Mutating a minibinder against a fish PARP catalytic domain

The surface this binder covers is made of a short helix, a neighboring strand and the loop that follows it, with an acidic stretch near the start of the chain along one edge. It belongs to a PARP catalytic domain-containing protein from the Otophysi fishes, and the sequence here may be just one domain of that protein.

The target: FIMWAEDDLGPPGVPSLESRSEPAEGKVYRMYHGTSRSAAESIMAHGFSQSADGMLGRGVYLSRDLNKASRYPLNLPENQRVVLRVKVNVGRVKKIDRQGHPLQRSWHDHGYDTAWCPPECGMVPSGLEEDCVWDPNRIQVIDVKPKIQDPYVKI

The starting design, a 67-residue minibinder: EEEEEEEELEGEGDSEDTAFLRLYRRAVRSTRRRARRTGSEDAIEHYRRLRRKLARLRAIYRARRQQ

All the structures and binding outcomes below come from prediction, and none has been measured.

The binder meets the target with its second and third helices. The second lies across the target's R37 to M44 and V144 to P146, while the third runs past the target's I142 and D143 toward D7 and D8. Mutations are always in the binder. Each variant is built on and compared with the working design, the best one so far.

Variant 1 combines L23I and L50H, and is predicted to bind far more weakly. L23, in the second helix, sits among the target's A40, E41, M44, V82 and V144, and L50, in the third, rests against the target's D143. The variant cannot be placed reliably, so its new contacts are unknown. Isoleucine's branch near the backbone may fit poorly, but the polar histidine could also be responsible.

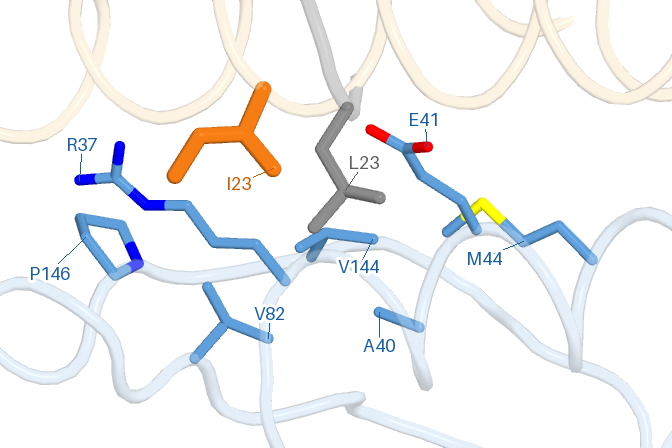
L23I beside the target's A40, E41, M44, V82 and V144, with the old side chain in gray, the new one in orange and target residues in blue. Here and below, any dashes link polar atoms that lie close in one sampled model; only those that persist from model to model count as bonds in the text.

In variant 2, R25L, R26M and Q66A together are expected to enhance affinity. Positions 25 and 66 make no lasting contact with the target before or after. In the second helix, R26 leans on the target's E41, whereas M26 reaches both E41 and M44. That added nonpolar contact plausibly outweighs the loss of E16's hydrogen bond to the target's Q149 and Y24's contact with its D143. All three mutations enter the working design.

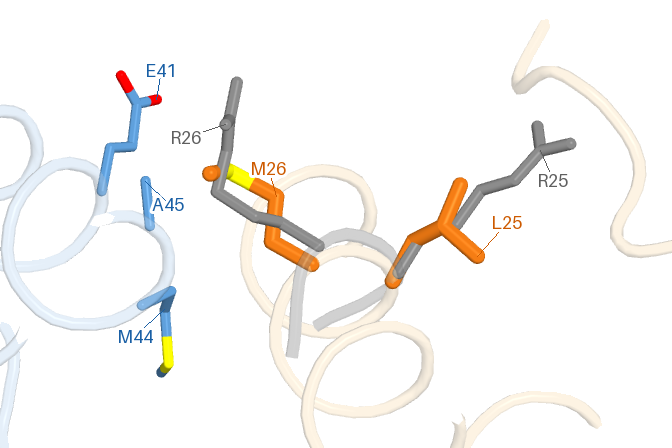
R26M and R25L, with the target's E41, M44 and A45.

Variant 3, with M26R, L50A and Y61F, is far inferior by the score. It gives up the methionine against the target's E41 and M44, shortens a leucine that grazes its I142 and D143, and removes the hydroxyl from a tyrosine beside its I148. No dependable complex emerges. Since the starting design binds in the model with R26, that reversal alone seems an incomplete explanation.

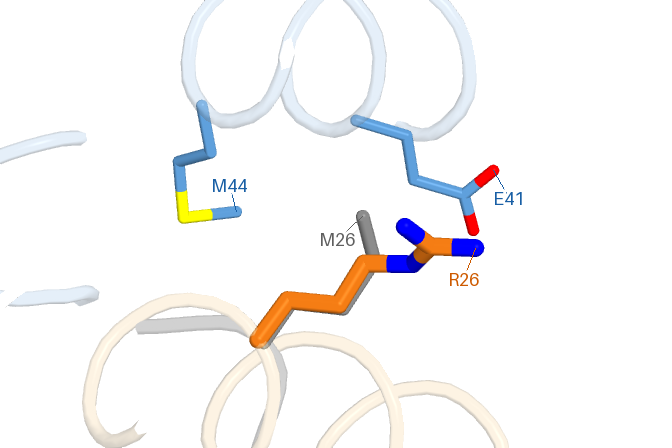
M26R, with the target's E41 and M44.

E16D and L23E, in variant 4, are expected to reduce affinity sharply. E16, early in the second helix, touches the target's N79, and aspartate has less reach. Glutamate at 23 would put a negative charge among nonpolar side chains and next to the target's acidic E41. That looks costly, although the prediction offers no trustworthy arrangement to confirm it.

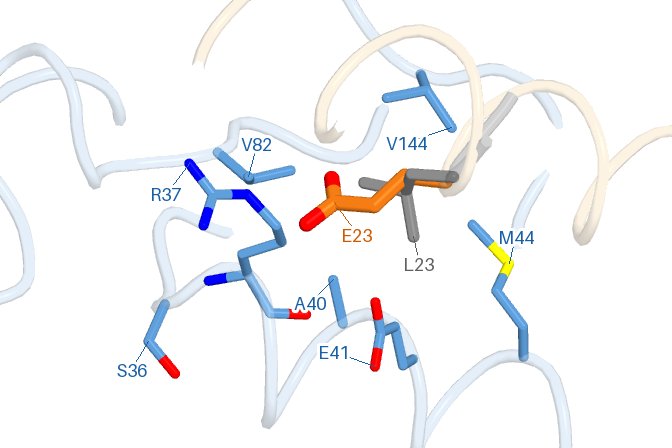
L23E laid onto the earlier design's pose, with the target's A40, E41, M44, V82 and V144.

Variant 5 carries A27I and H46V and is predicted to bind more weakly. A27, in the second helix, touches only the target's M44; isoleucine adds V141, D143 and V144. In the third helix, valine keeps the binder's contact with the target's I142 but cannot make histidine's hydrogen bond to that backbone. The binder moves, bringing L50 against the target's D143 and taking L23 off its M44. Crowding or the missing bond could be to blame.

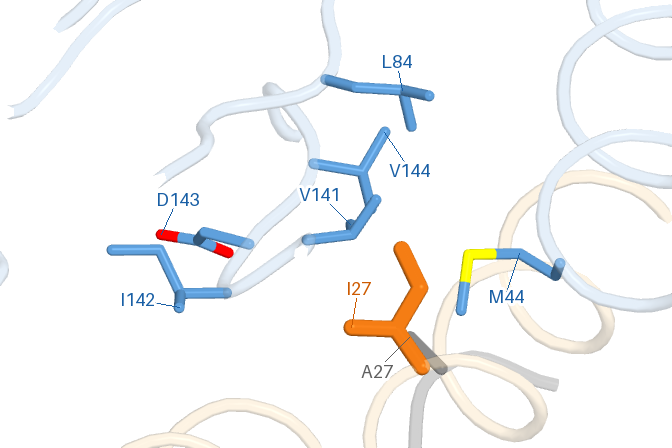
A27I, with the target's M44 and V141 to V144.

For variant 6, the mutations are E16W, L23V and D42K, and predicted binding is much weaker. A bulky ring replaces the glutamate by the target's N79, a shorter side chain replaces the leucine by its M44 and V144, and a charge flips at a third-helix position with no regular target contact. The binder's placement becomes uncertain. Position 23 is again a suspect, though never changed alone.

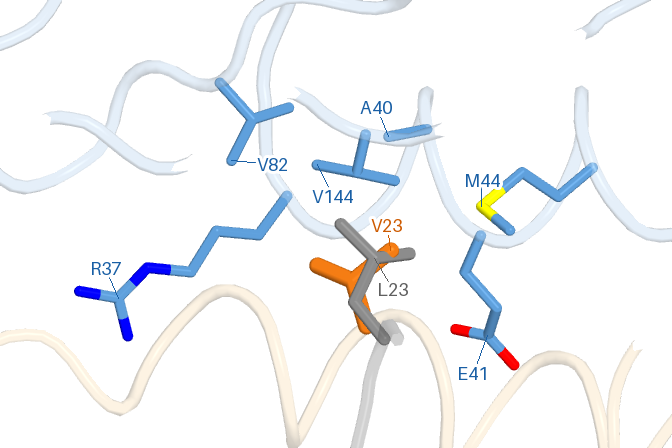
L23V, with the target's A40, E41, M44, V82 and V144.

Variant 7 introduces A19Q and S30R, both in the second helix, and is superior by the score. Glutamine keeps alanine's contact with the target's R37 and adds a hydrogen bond to it. Where serine only brushes the target's M44, arginine lies against it and hydrogen-bonds to the backbone of I43 and M44. Carbonyls near the end of a helix are natural partners for arginine. Either mutation may contribute, and both are carried forward.

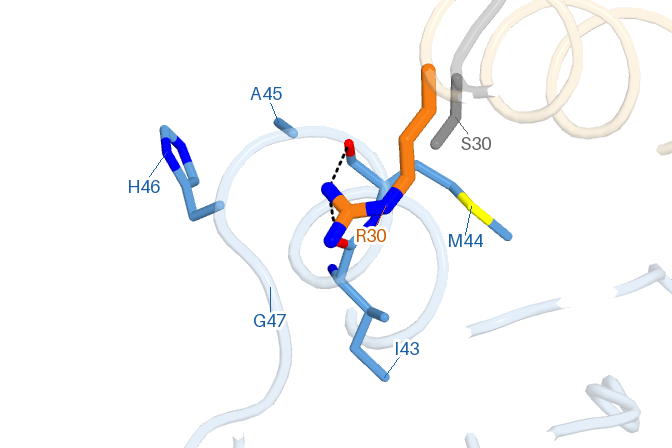
S30R, with the target's I43, M44, A45, H46 and G47.

With R49N, K53R and L57F, all in the third helix, variant 8 is expected to lose much of its affinity. R49 is only lightly in touch with the target's D8, and L57 rests on its P146. K53 forms salt bridges with the target's D7, D8 and D143, despite the like-charged R85 nearby. Arginine keeps the charge but changes its shape and reach. With no reliable model of the complex, the cause stays open.

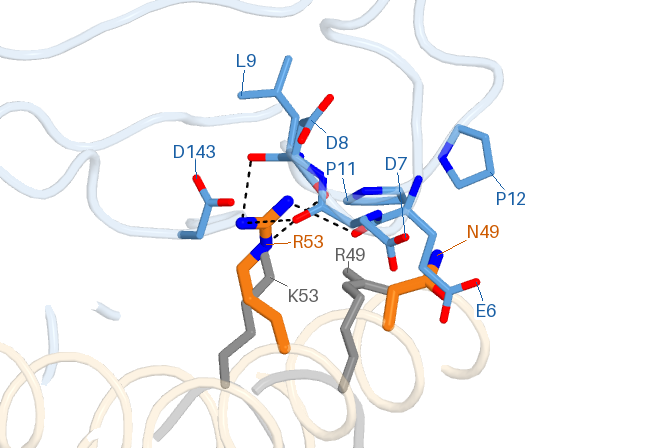
K53R and R49N, with the target's D7, D8, L9 and D143.

Variant 9 pairs E7A with A27V and is inferior by the score. Position 7, in the first helix, stays clear of the target. Valine at 27 touches the target's V144 as well as M44, but the binder's R30 and R33 lose hydrogen bonds to the target backbone at I43 and M44, respectively. K53 also ends up near the target's like-charged K145. The extra bulk may prop the helix away from its partners.

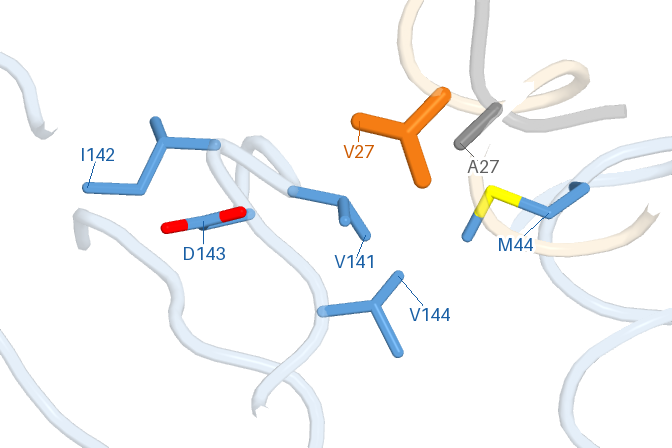
A27V, with the target's M44 and V141 to V144.

E6A and L54F make variant 10, whose predicted affinity is about unchanged. Neither position, in the first and third helices respectively, engages the target with its old or new side chain, which fits the outcome. The working design stays as it is.

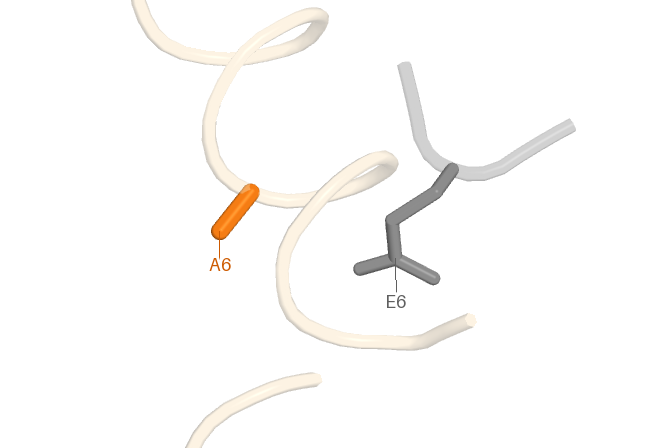
E6A, with the old binder laid onto the new pose and no target residue close enough to draw.

Variant 11 takes E6A with A27V, and is predicted to bind more weakly. Position 6 still makes no contact, while valine extends from the target's M44 to V141 and V144. The same R30 and R33 hydrogen bonds disappear. K53 gains contact with the target's L9, but R34 approaches its positively charged K87. Because E6A appears harmless in variant 10, A27V is the likely cause here and in variant 9.

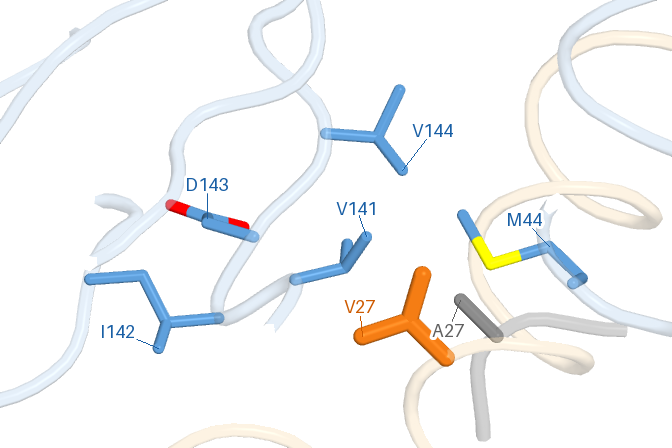
A27V, with the target's M44, V141, I142, D143 and V144.

In variant 12, A27M and H46Y are expected to reduce affinity. Tyrosine preserves both of histidine's interactions with the target's I142, the side-chain contact and the backbone hydrogen bond. Methionine spreads from the target's M44 across V141 to V144, yet R30 and R33 again lose those backbone bonds, and K53 nears the target's K145. Even a flexible, unbranched side chain seems too large at 27.

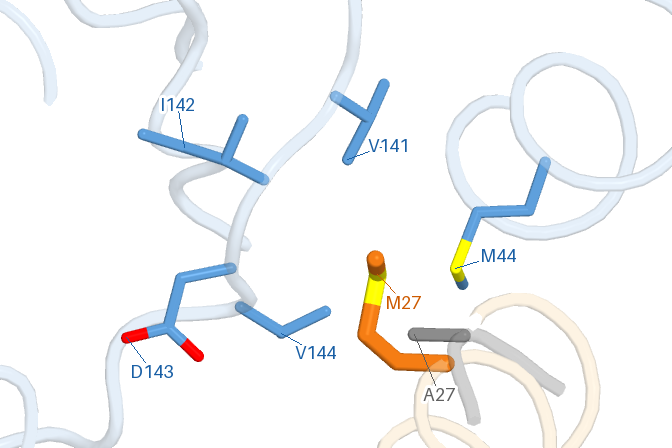
A27M, with the target's M44 and V141 to V144.

Variant 13 restores two starting residues through R30S and A66Q, and comes out inferior by the score. Serine cannot replace arginine's hydrogen bonds to the backbone of the target's I43 and M44, and only skims M44. Position 66 is out of contact either way, so this points to R30 as a real contributor to variant 7's gain.

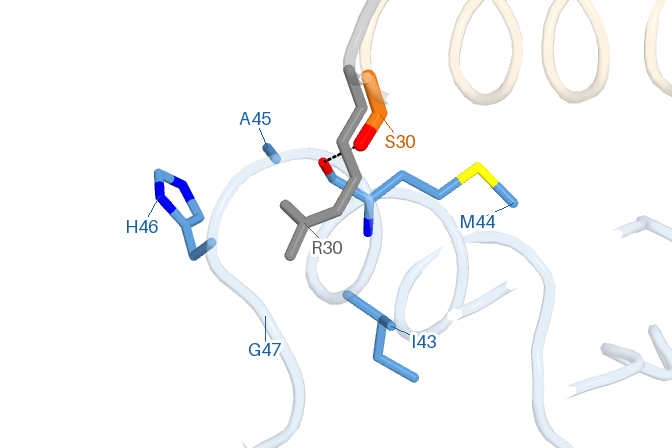
R30S, with the target's I43, M44, A45, H46 and G47.

E16F, A27R and Y61H, in variant 14, are expected to reduce affinity greatly. Phenylalanine cannot make E16's hydrogen bond to the target's N79, and Y61 has only a faint contact with the target's I148 to lose. Arginine would bring bulk and charge to the tight spot beside the target's M44. That fits the other results at 27, but the complex is too uncertain to show it.

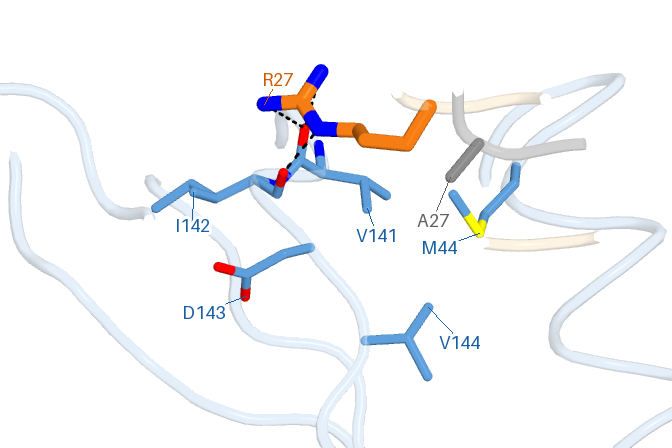
A27R, with the target's M44 and V141 to V144.

Variant 15, with Y24R and L57M, is predicted to bind much more weakly. Y24, in the second helix, hydrogen-bonds to the target's D143 and lays its ring against V144, while L57 touches the target's P146. Arginine might pair with the aspartate, but it lacks the ring and would lie near the target's K145. No convincing placement is found, so neither mutation can be singled out.

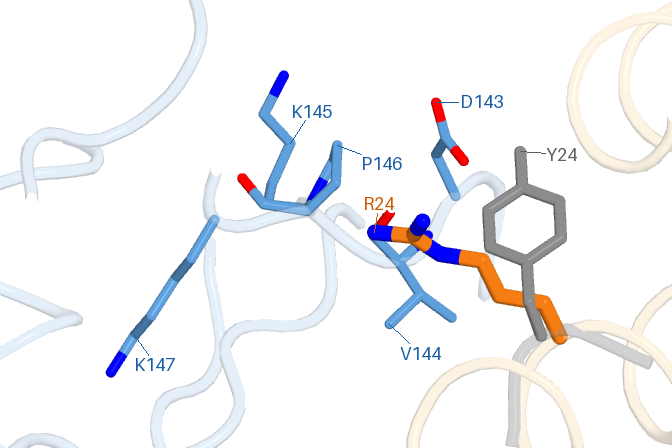
Y24R laid onto the earlier design's pose, with the target's D143, V144, K145, P146 and K147.

Variant 16 combines F20V and L23I in the second helix and is far inferior by the score. F20 covers the target's V144, K145 and P146; valine loses K145. Isoleucine at 23 keeps leucine's partners except the target's M44. The binder settles differently: Y24 picks up the target's M44, and R30 and T31 its A45, but M26 leaves M44 and R30 loses both backbone bonds. The original pair probably fills this nonpolar patch better.

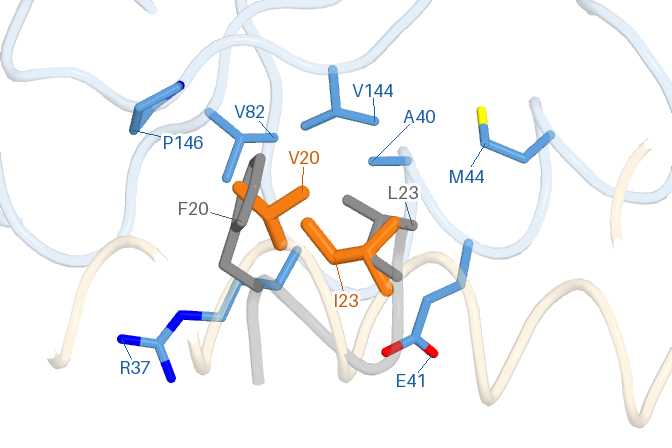
L23I and F20V, with the target's A40, E41, M44, V82, V144 and P146.

With E16D and K53S, variant 17 is expected to suffer a large drop in affinity. Aspartate shortens the side chain that hydrogen-bonds to the target's N79. Serine removes the positive charge that pairs with the target's D7, D8 and D143. Losing those salt bridges is a plausible cause, but the binder has no well-defined position, and E16D also appears in the much weaker predicted variant 4.

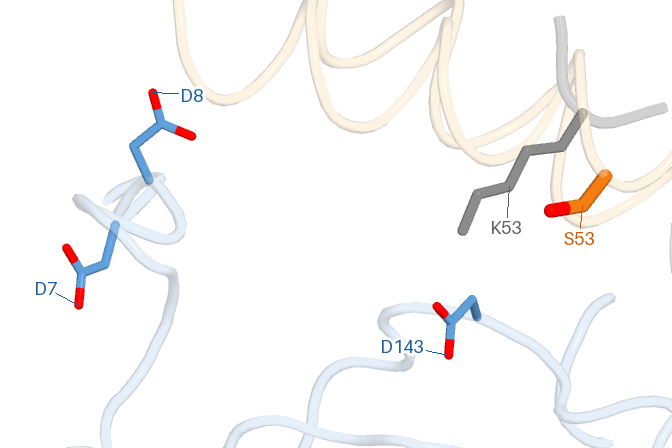
K53S, with the target's D7, D8 and D143.

Variant 18 brings Q19Y and L50W, and is predicted to bind more tightly. Glutamine at 19 contacts only the target's R37; tyrosine bonds to that residue's backbone and lies against R37, E41 and V82. Leucine at 50 hardly reaches the target's I142 and D143, whereas tryptophan covers both, plus M44 and V141, and hydrogen-bonds to the V141 backbone. Each ring offers broad contact along with a polar group.

The binder also shifts. E16 and R22 gain salt bridges with the target's R37 and E41, respectively, and Y24 bonds to its V144 backbone. L23 lets go of the target's A40 and V82, and A27 of its M44. Both mutations join the working design.

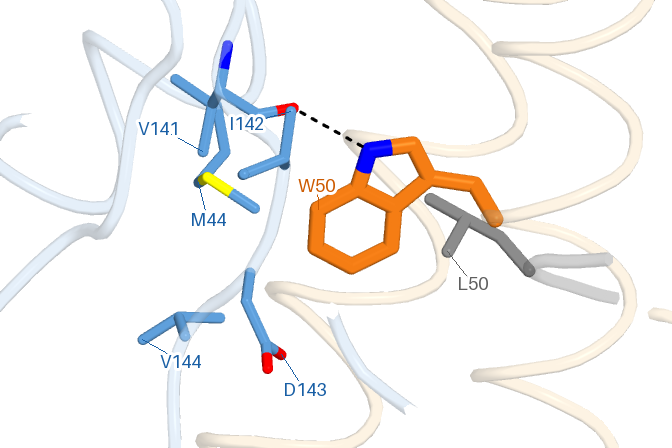
L50W, with the target's M44 and V141 to V144.

Y19A and W50A, in variant 19, are expected to reduce affinity severely. A19 retains only a contact with the target's R37, and A50 just grazes its L9. The binder moves again, and L23 recovers the target's A40 and V82, but the two new salt bridges and Y24's backbone bond are gone. The rings appear to support the whole arrangement, although their separate shares remain unknown.

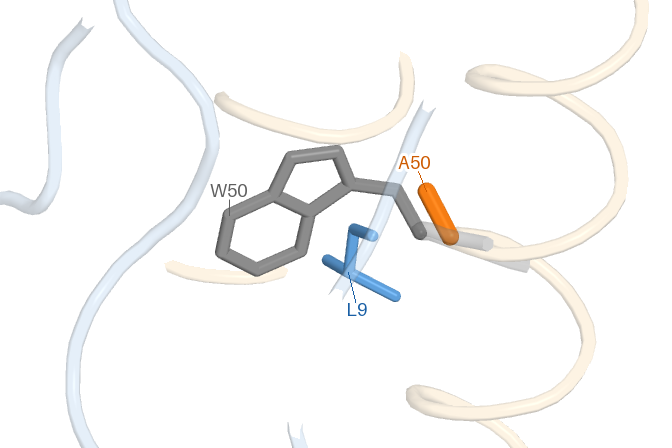
W50A, with the old binder laid onto the new pose and the target's L9 drawn.

The best design overall is variant 18, which differs from the start by A19Y, R25L, R26M, S30R, L50W and Q66A. It is predicted to bind far more tightly than the starting design, and its interface is modelled with confidence.

Its sequence: EEEEEEEELEGEGDSEDTYFLRLYLMAVRRTRRRARRTGSEDAIEHYRRWRRKLARLRAIYRARRAQ

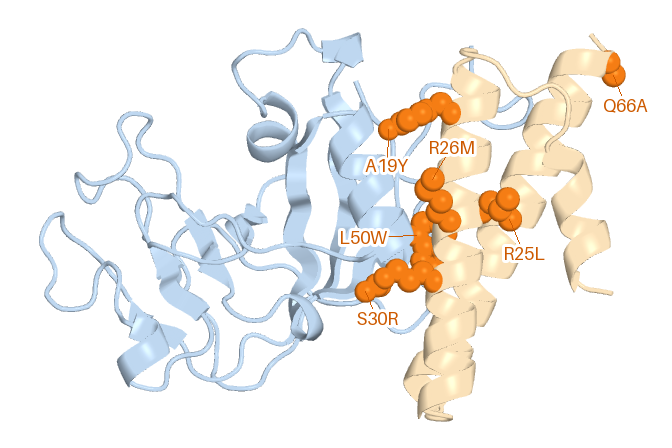
The final complex, with the target in pale blue, the binder in pale orange and the side chains that differ from the start as orange spheres.

The predictions favor a binder that covers the target's M44 and V141 to P146 with well-fitted nonpolar side chains: phenylalanine at binder position 20, leucine at 23, tyrosine at 24, methionine at 26 and tryptophan at 50. Tyrosine at 19 extends that cover to the target's R37, E41 and V82. The rings at 19, 24 and 50, along with the binder's histidine at 46, also hydrogen-bond to the target backbone.

Around the edge, the models favor complementary charges: E16 for the target's R37, R22 for its E41, and K53 and R56 for the acidic cluster of D7, D8 and D143. A long arginine is preferred to serine at 30, where it finishes against the target's A45 and H46.

The changes to avoid, by these predictions, are enlarging A27, replacing L23, and stripping the rings from 19 and 50. Variants that alter E16, F20, Y24 or K53 also fare poorly, though always alongside other mutations. Added bulk seems to pay only where there is room for it and the neighboring residues can still find partners on the target.